Shaping a minibinder against a TrfB repressor domain

The target's only histidine sits at the end of a helix, beside a lysine, in a binding site otherwise rich in leucines, alanines and acidic residues. The target is a TrfB transcriptional repressor domain-containing protein from Comamonadaceae. All structures and binding outcomes here are computed predictions, not measurements.

Target: MTGEQFDTIARMIRAREPARSAARLVLVDGLTQADAALAHKMEPNALNNAVRRYREFDRAIREAYGLNGGL

Starting binder: SKGPEELAQELLERVLAGEKLSDILYAIVEVSNKHNLSEFKRVLKALRAKLKAVKNSVDPEIKKTAGKLINVANSLIPSTEAAEAAEAAAN

This is the structural model for those sequences.
């Protein structure tokens, strides 16, 4: 997921901090969920839920626009 | 008694020694717990600057850790500034 794609989804879902910034570290910057949760003093389960939500949204958008392989 | 520049230099030295990312993150959290928001923000900015200065002169594993810590600093600085502003408004 690119930073631009992440930021678009975050605006669409009106994502709040710290989950938005922590999820970005995972999905864009490649940190583990454990390290991102540590950096933002977040519950690991809350971060896992946020990351899962972003992945589901990204998947739905890609499928709608054919970004995952065209047809 | 240690200022933000000295704290940032100590964190940089641990990165250069090849310490793993999670241990350095624990140290950053400890700084955040022992210092006010203004001081913590200054540590993050100083650390980011120091990491950017060395990123291309270290081996690949240390470069990867430094890159991830630059990204951590970039994610934490805006939220620290927002919290600092919120504290000022509450007083």

The 91-residue binder meets the target with helices 2 and 4. Each trial makes substitutions in the template, the best design so far. Substituted positions always belong to the binder.

Problem 1. Y26, in helix 2, packs against target L38. Is the Y26→R variant predicted to bind worse than the template?

Solution. No, it is better, and it becomes the template. R26 still rests on L38. Arginine's aliphatic stem can cover a leucine, and its charge may suit the acidic residues nearby, although no salt bridge appears.

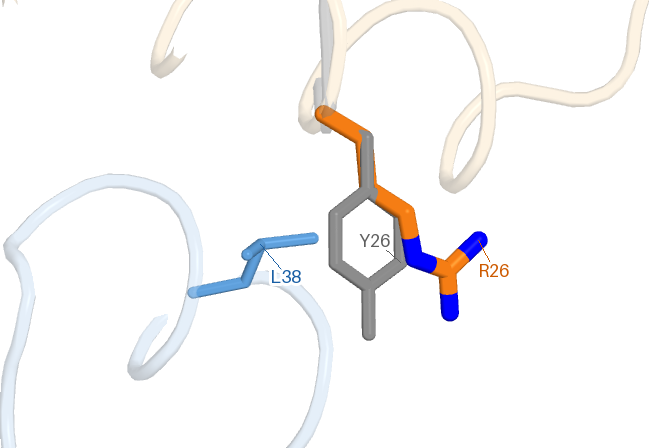
Y26→R beside target L38, with the old side chain gray, the new one orange and target residues blue. Here and below, any dashes link polar atoms that lie close in one sampled model; some don't hold up in repeat predictions, and the text doesn't count them.

Problem 2. A66, in helix 4, makes no lasting contact with the target. How does A66→V rate for predicted binding?

Solution. Very harmful, most likely. V66 does not reach the target either, so the contacts leave this loss unexplained.

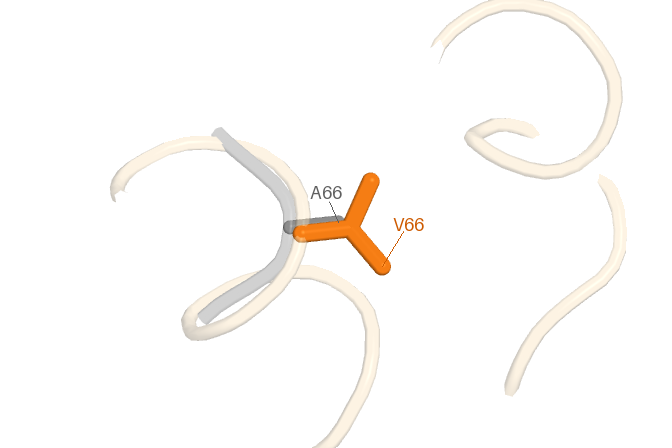
A66→V, with no target residue close enough to draw.

Problem 3. L21, in helix 2, packs on target L31. S75, in helix 4, touches target L25 and hydrogen-bonds to target H40. What binding outcome is expected from L21→F with S75→Y?

Solution. Severely impaired binding. The variant has no reliable docked position. Tyrosine may be too large for the serine's place, but phenylalanine could share the blame.

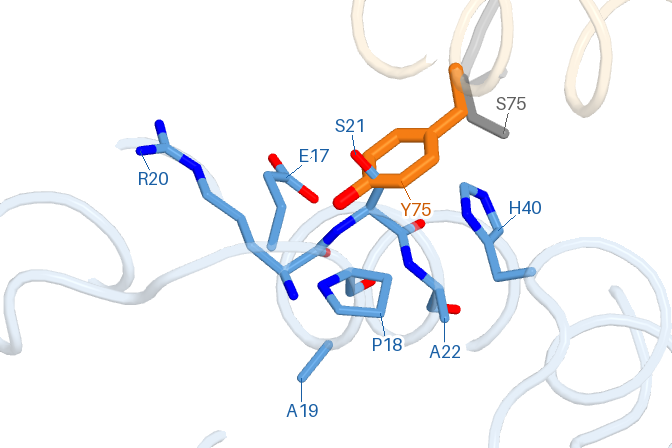
S75→Y laid onto the template's pose, near target S21, A22 and H40.

Problem 4. S79, a turn beyond S75 in helix 4, only grazes target H40. Is the variant with S75→H and S79→Y predicted to bind worse?

Solution. Yes, far worse. Again the binder cannot be placed with confidence. Two rings replacing two serines plausibly crowd this face of the helix, though their effects cannot be separated.

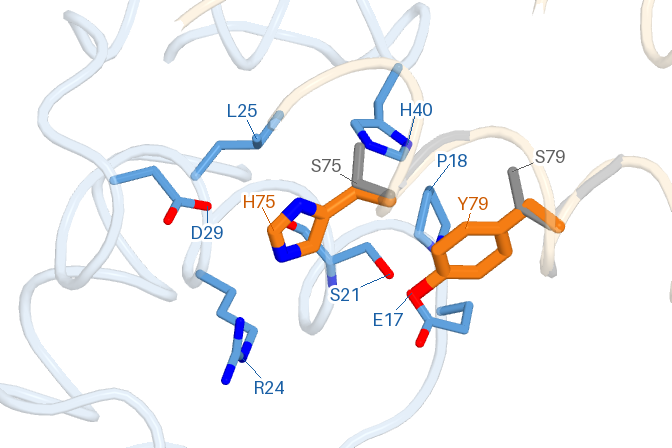
S75→H and S79→Y laid onto the template's pose, near target P18, L25 and H40.

Problem 5. Binder L25, in helix 2, packs against target D35 and L38. How does L25→A rate for predicted binding?

Solution. Harmful, most likely. A25 keeps L38 but no longer reaches D35. A single methyl group probably fills too little of the space against the target helix.

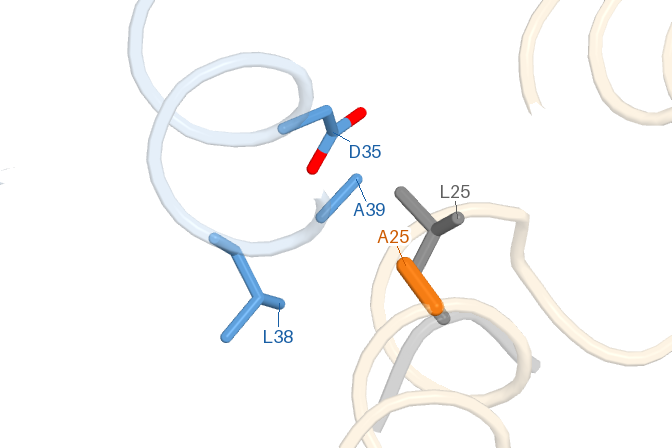
L25→A beside target D35, L38 and A39.

Problem 6. E61, in helix 4, has no steady contact with the target. What binding outcome is expected from E61→K?

Solution. Essentially unchanged binding, so the template stays. K61 also remains clear of the target, which presumably explains why reversing the charge matters so little.

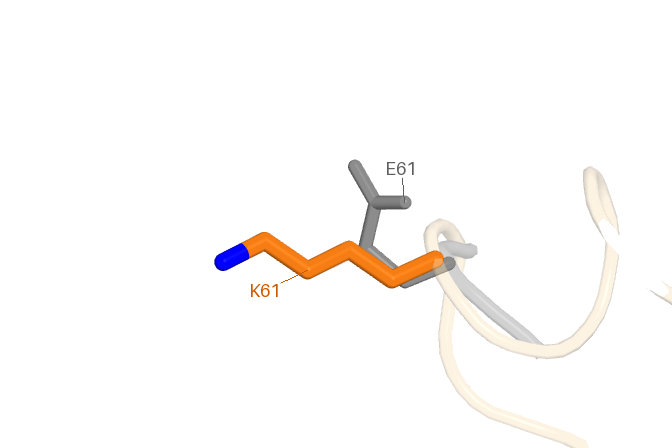
E61→K, with no target residue within drawing distance.

Problem 7. In helix 2, S22 brushes target D35 and L38, while S32 hydrogen-bonds to target K41. Is the variant with S22→W and S32→T predicted to bind worse?

Solution. Yes, much worse, and no dependable complex emerges. Threonine retains a hydroxyl, so the bulky tryptophan is the more obvious suspect, but neither is tested alone.

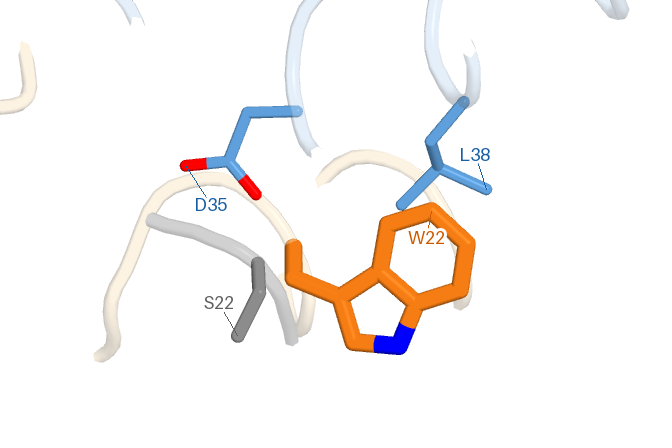
S22→W laid onto the template's pose, beside target D35 and L38.

Problem 8. S32 bonds to target K41, and S79 lies lightly against target H40. How does S32→L with S79→F rate for predicted binding?

Solution. Very harmful, most likely. The binder's placement becomes uncertain. Leucine cannot accept the lysine's hydrogen bond, and phenylalanine adds considerable bulk; either could be responsible.

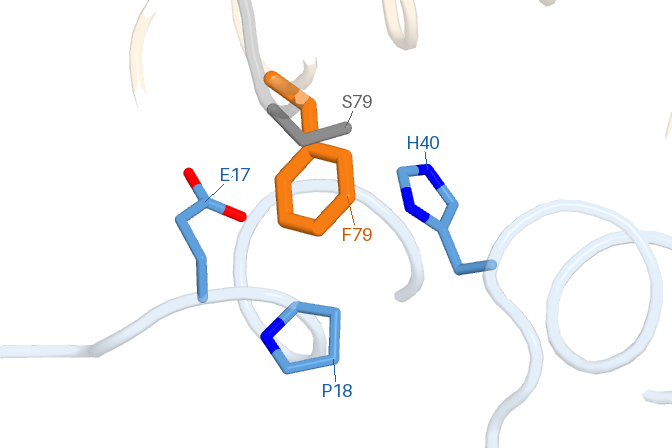
S79→F near target E17, P18 and H40.

Problem 9. L21 in helix 2 rests on target L31, and L76 in helix 4 on target H40. What binding outcome is expected from L21→K with L76→A?

Solution. Greatly impaired binding. K21 forms a salt bridge with target D35 in place of the L31 contact, and A76 hardly reaches H40. The new charge pair apparently cannot repay the loss of two leucines' packing.

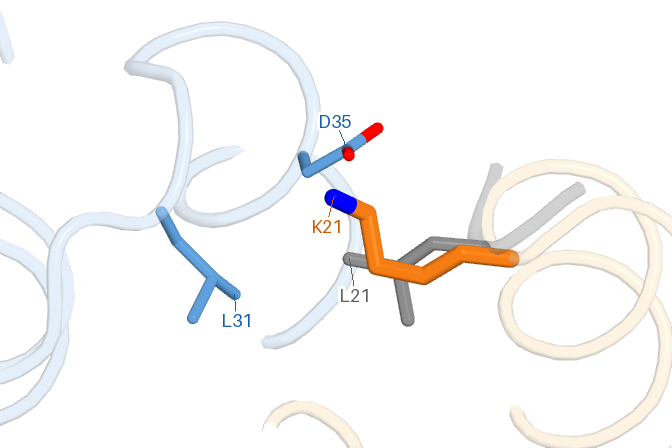
L21→K beside target L31 and D35.

Problem 10. N33, in helix 2, hydrogen-bonds to target K41. Is the N33→R variant predicted to bind worse?

Solution. No, it is about equivalent, and the template is kept. R33 makes no steady target contact, suggesting that this hydrogen bond is dispensable.

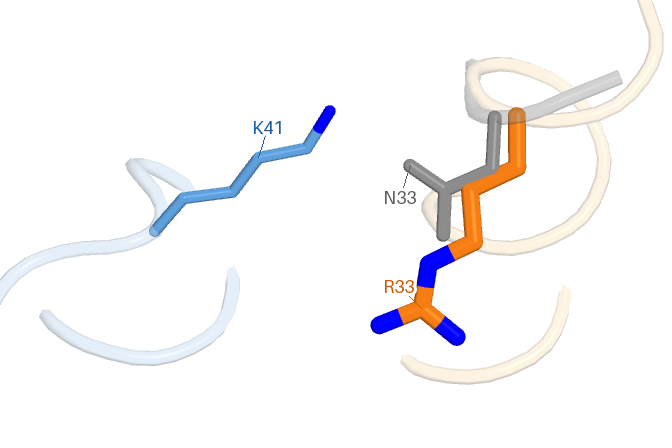
N33→R near target K41.

Problem 11. Binder L25 sits against target D35 and L38. How does L25→M rate for predicted binding?

Solution. Very harmful, most likely. M25 touches target D35 and A39 but leaves L38. Binder R26 also loses L38, while binder L76 gains A39. The longer, unbranched side chain seems to shift the interface off L38, so being hydrophobic is not enough here.

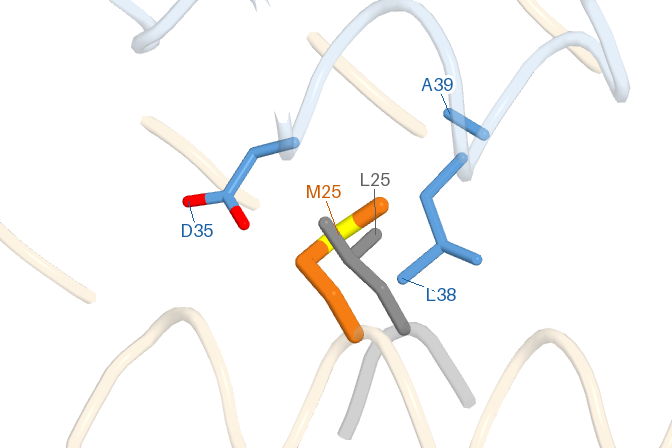
L25→M beside target D35, L38 and A39.

Problem 12. Neither A66 nor P78, both in helix 4, holds a steady contact with the target. What binding outcome is expected from A66→V with P78→V?

Solution. Improved binding, and this pair joins R26 in the template. V66 stays away from the target, and V78 just brushes target E17 and S21. Elsewhere, binder V29 gains packing on target K41, S75 a hydrogen bond to the backbone of target S21, and S79 packing on target E17.

Since A66→V alone is far worse, P78→V makes the difference in this background, though it is never tried without V66. Proline lacks the backbone NH that a helix needs, so replacing it may let helix 4 lie more regularly along the target.

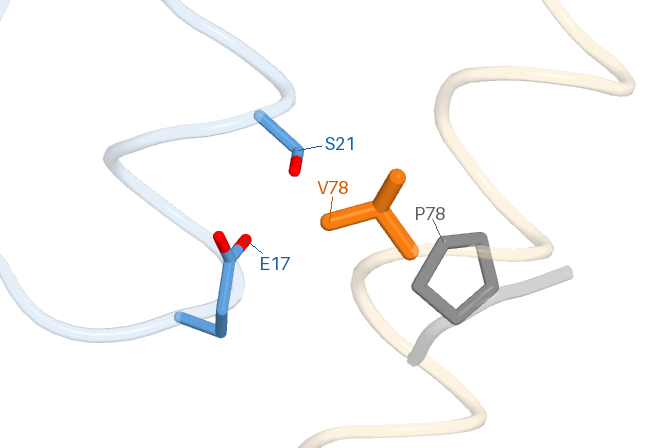
P78→V near target E17 and S21.

Problem 13. S75 now hydrogen-bonds to both H40 and the S21 backbone of the target, and packs on target L25. Is the S75→R variant predicted to bind worse?

Solution. Yes, far worse, with no trustworthy docking. This single substitution isolates the position, and it agrees with the earlier tyrosine and histidine variants. The space probably fits a small hydroxyl side chain and little more.

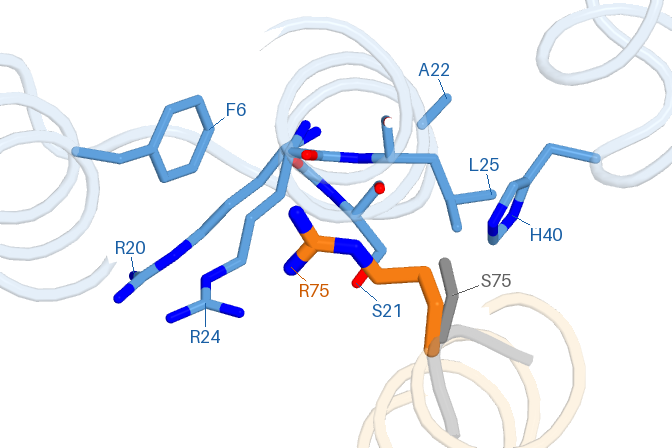
S75→R laid onto the template's pose, near target S21, L25 and H40.

Problem 14. N33 still hydrogen-bonds to target K41. How does N33→H rate for predicted binding?

Solution. Neutral, most likely, so it is not adopted. H33 packs against K41 instead of bonding to it. As with arginine, the position appears tolerant.

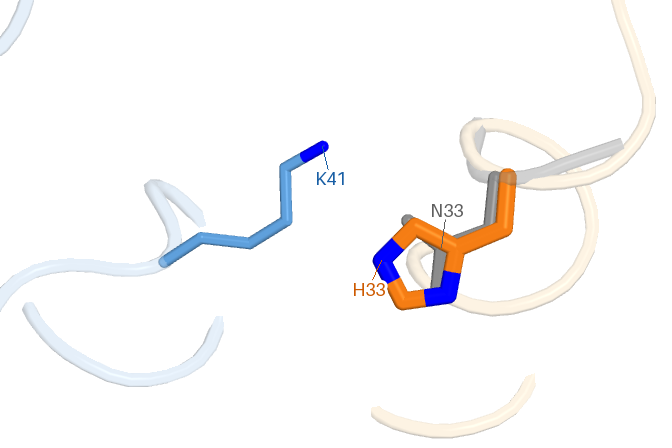
N33→H beside target K41.

Problem 15. Binder L25 packs on target D35 and L38, and A82, in helix 4, on target E17. What binding outcome is expected from L25→T with A82→S?

Solution. Roughly unchanged binding, and the template stands. T25 touches L38 and A39, and S82 keeps E17. Binder V29 gains target A39, while V72 loses target L25 and S79 loses target P18. Branched threonine may fill the space better than alanine while holding L38, which methionine gives up. The changed template and the accompanying serine make that comparison uncertain.

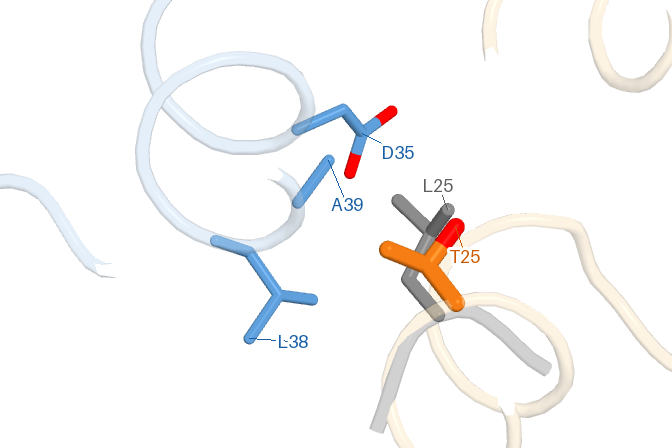
L25→T beside target D35, L38 and A39.

Problem 16. In helix 2, L25 contacts target D35 and L38, and N33 bonds to target K41. Is the variant with L25→R and N33→Q predicted to bind worse?

Solution. Yes, far worse, and no convincing binding position is found. Because position 33 tolerates other substitutions, the long, charged arginine is the likelier cause, though this trial does not isolate it.

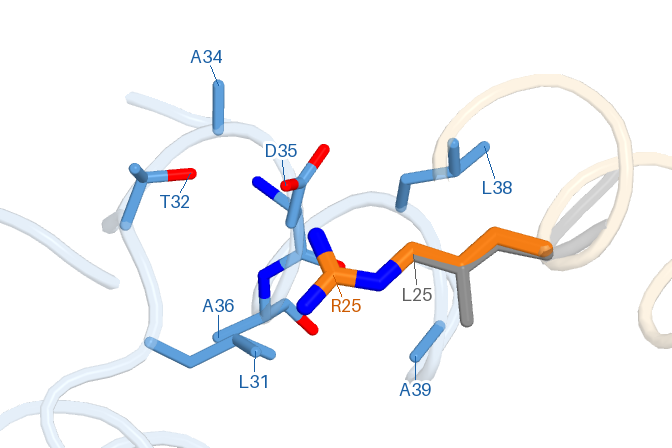
L25→R laid onto the template's pose, near target D35, L38 and A39.

Problem 17. L76, in helix 4, packs on target H40. How does L76→V rate for predicted binding?

Solution. Neutral, most likely, and leucine stays. V76 keeps H40 and also touches target A39. A somewhat smaller hydrophobic side chain seems sufficient to cover the histidine.

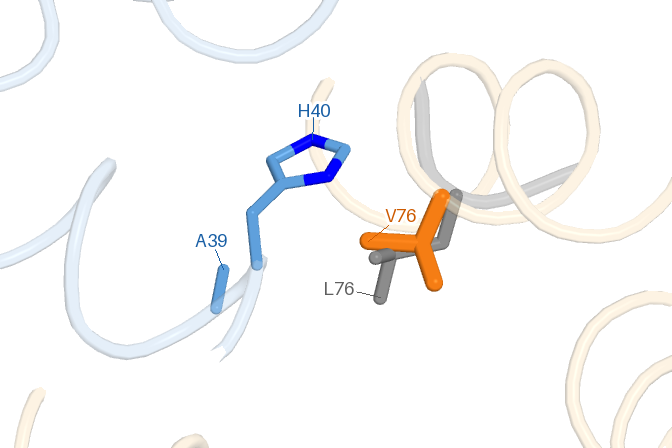
L76→V beside target A39 and H40.

Problem 18. L7 in helix 1 and L47 in helix 3 have no lasting target contacts. What binding outcome is expected from L7→I with L47→F?

Solution. Essentially unchanged binding, so neither is carried forward. Both side chains remain hydrophobic and off the interface, which probably leaves the binding face undisturbed.

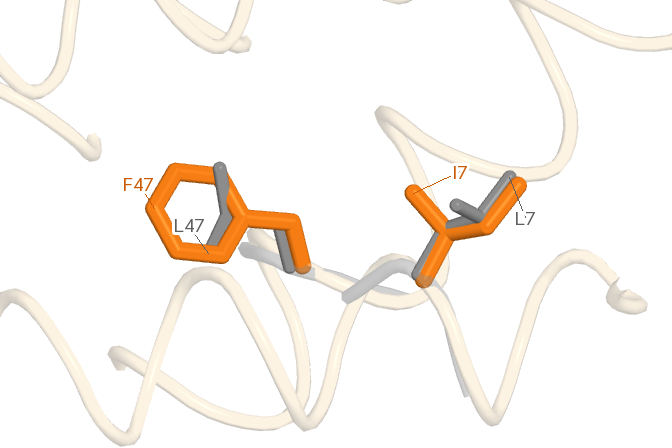
L7→I and L47→F, with no target residue near enough to show.

The best design overall comes from trial 12 and carries Y26→R, A66→V and P78→V. Its modelled interface is confident, and it is predicted to bind far better than the starting binder.

Final binder: SKGPEELAQELLERVLAGEKLSDILRAIVEVSNKHNLSEFKRVLKALRAKLKAVKNSVDPEIKKTVGKLINVANSLIVSTEAAEAAEAAAN

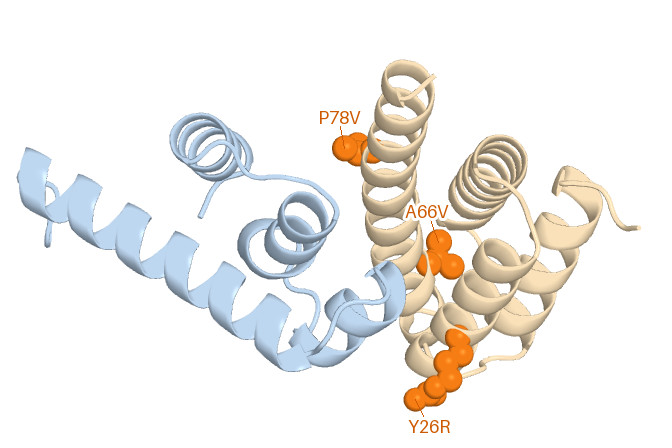
The final complex, with the target pale blue, the binder pale orange and the side chains that differ from the start as orange spheres.

Against this target, the predictions favor a close fit along two binder helices. On helix 2, position 25 suits a moderately sized, branched side chain against target L38, with arginine preferred to tyrosine at 26. V29 and the small, polar S32 meet target K41, while position 33 is flexible.

On helix 4, the predictions favor serine at 75, bonded to target H40 and the S21 backbone, and leucine or valine at 76 against H40. Valine is preferred to proline at 78, at least alongside V66. K68, N71 and V72 cover target L31, D29 and L25, and small residues at 79 and 82 lie against target E17, though these positions are untested or changed only in pairs.

The substitutions to avoid are a large side chain at 75, alanine, methionine and probably arginine at 25, and valine at 66 while P78 remains. Paired trials also caution against rings at 21, 22 and 79, replacing S32, and giving up hydrophobic packing for a salt bridge.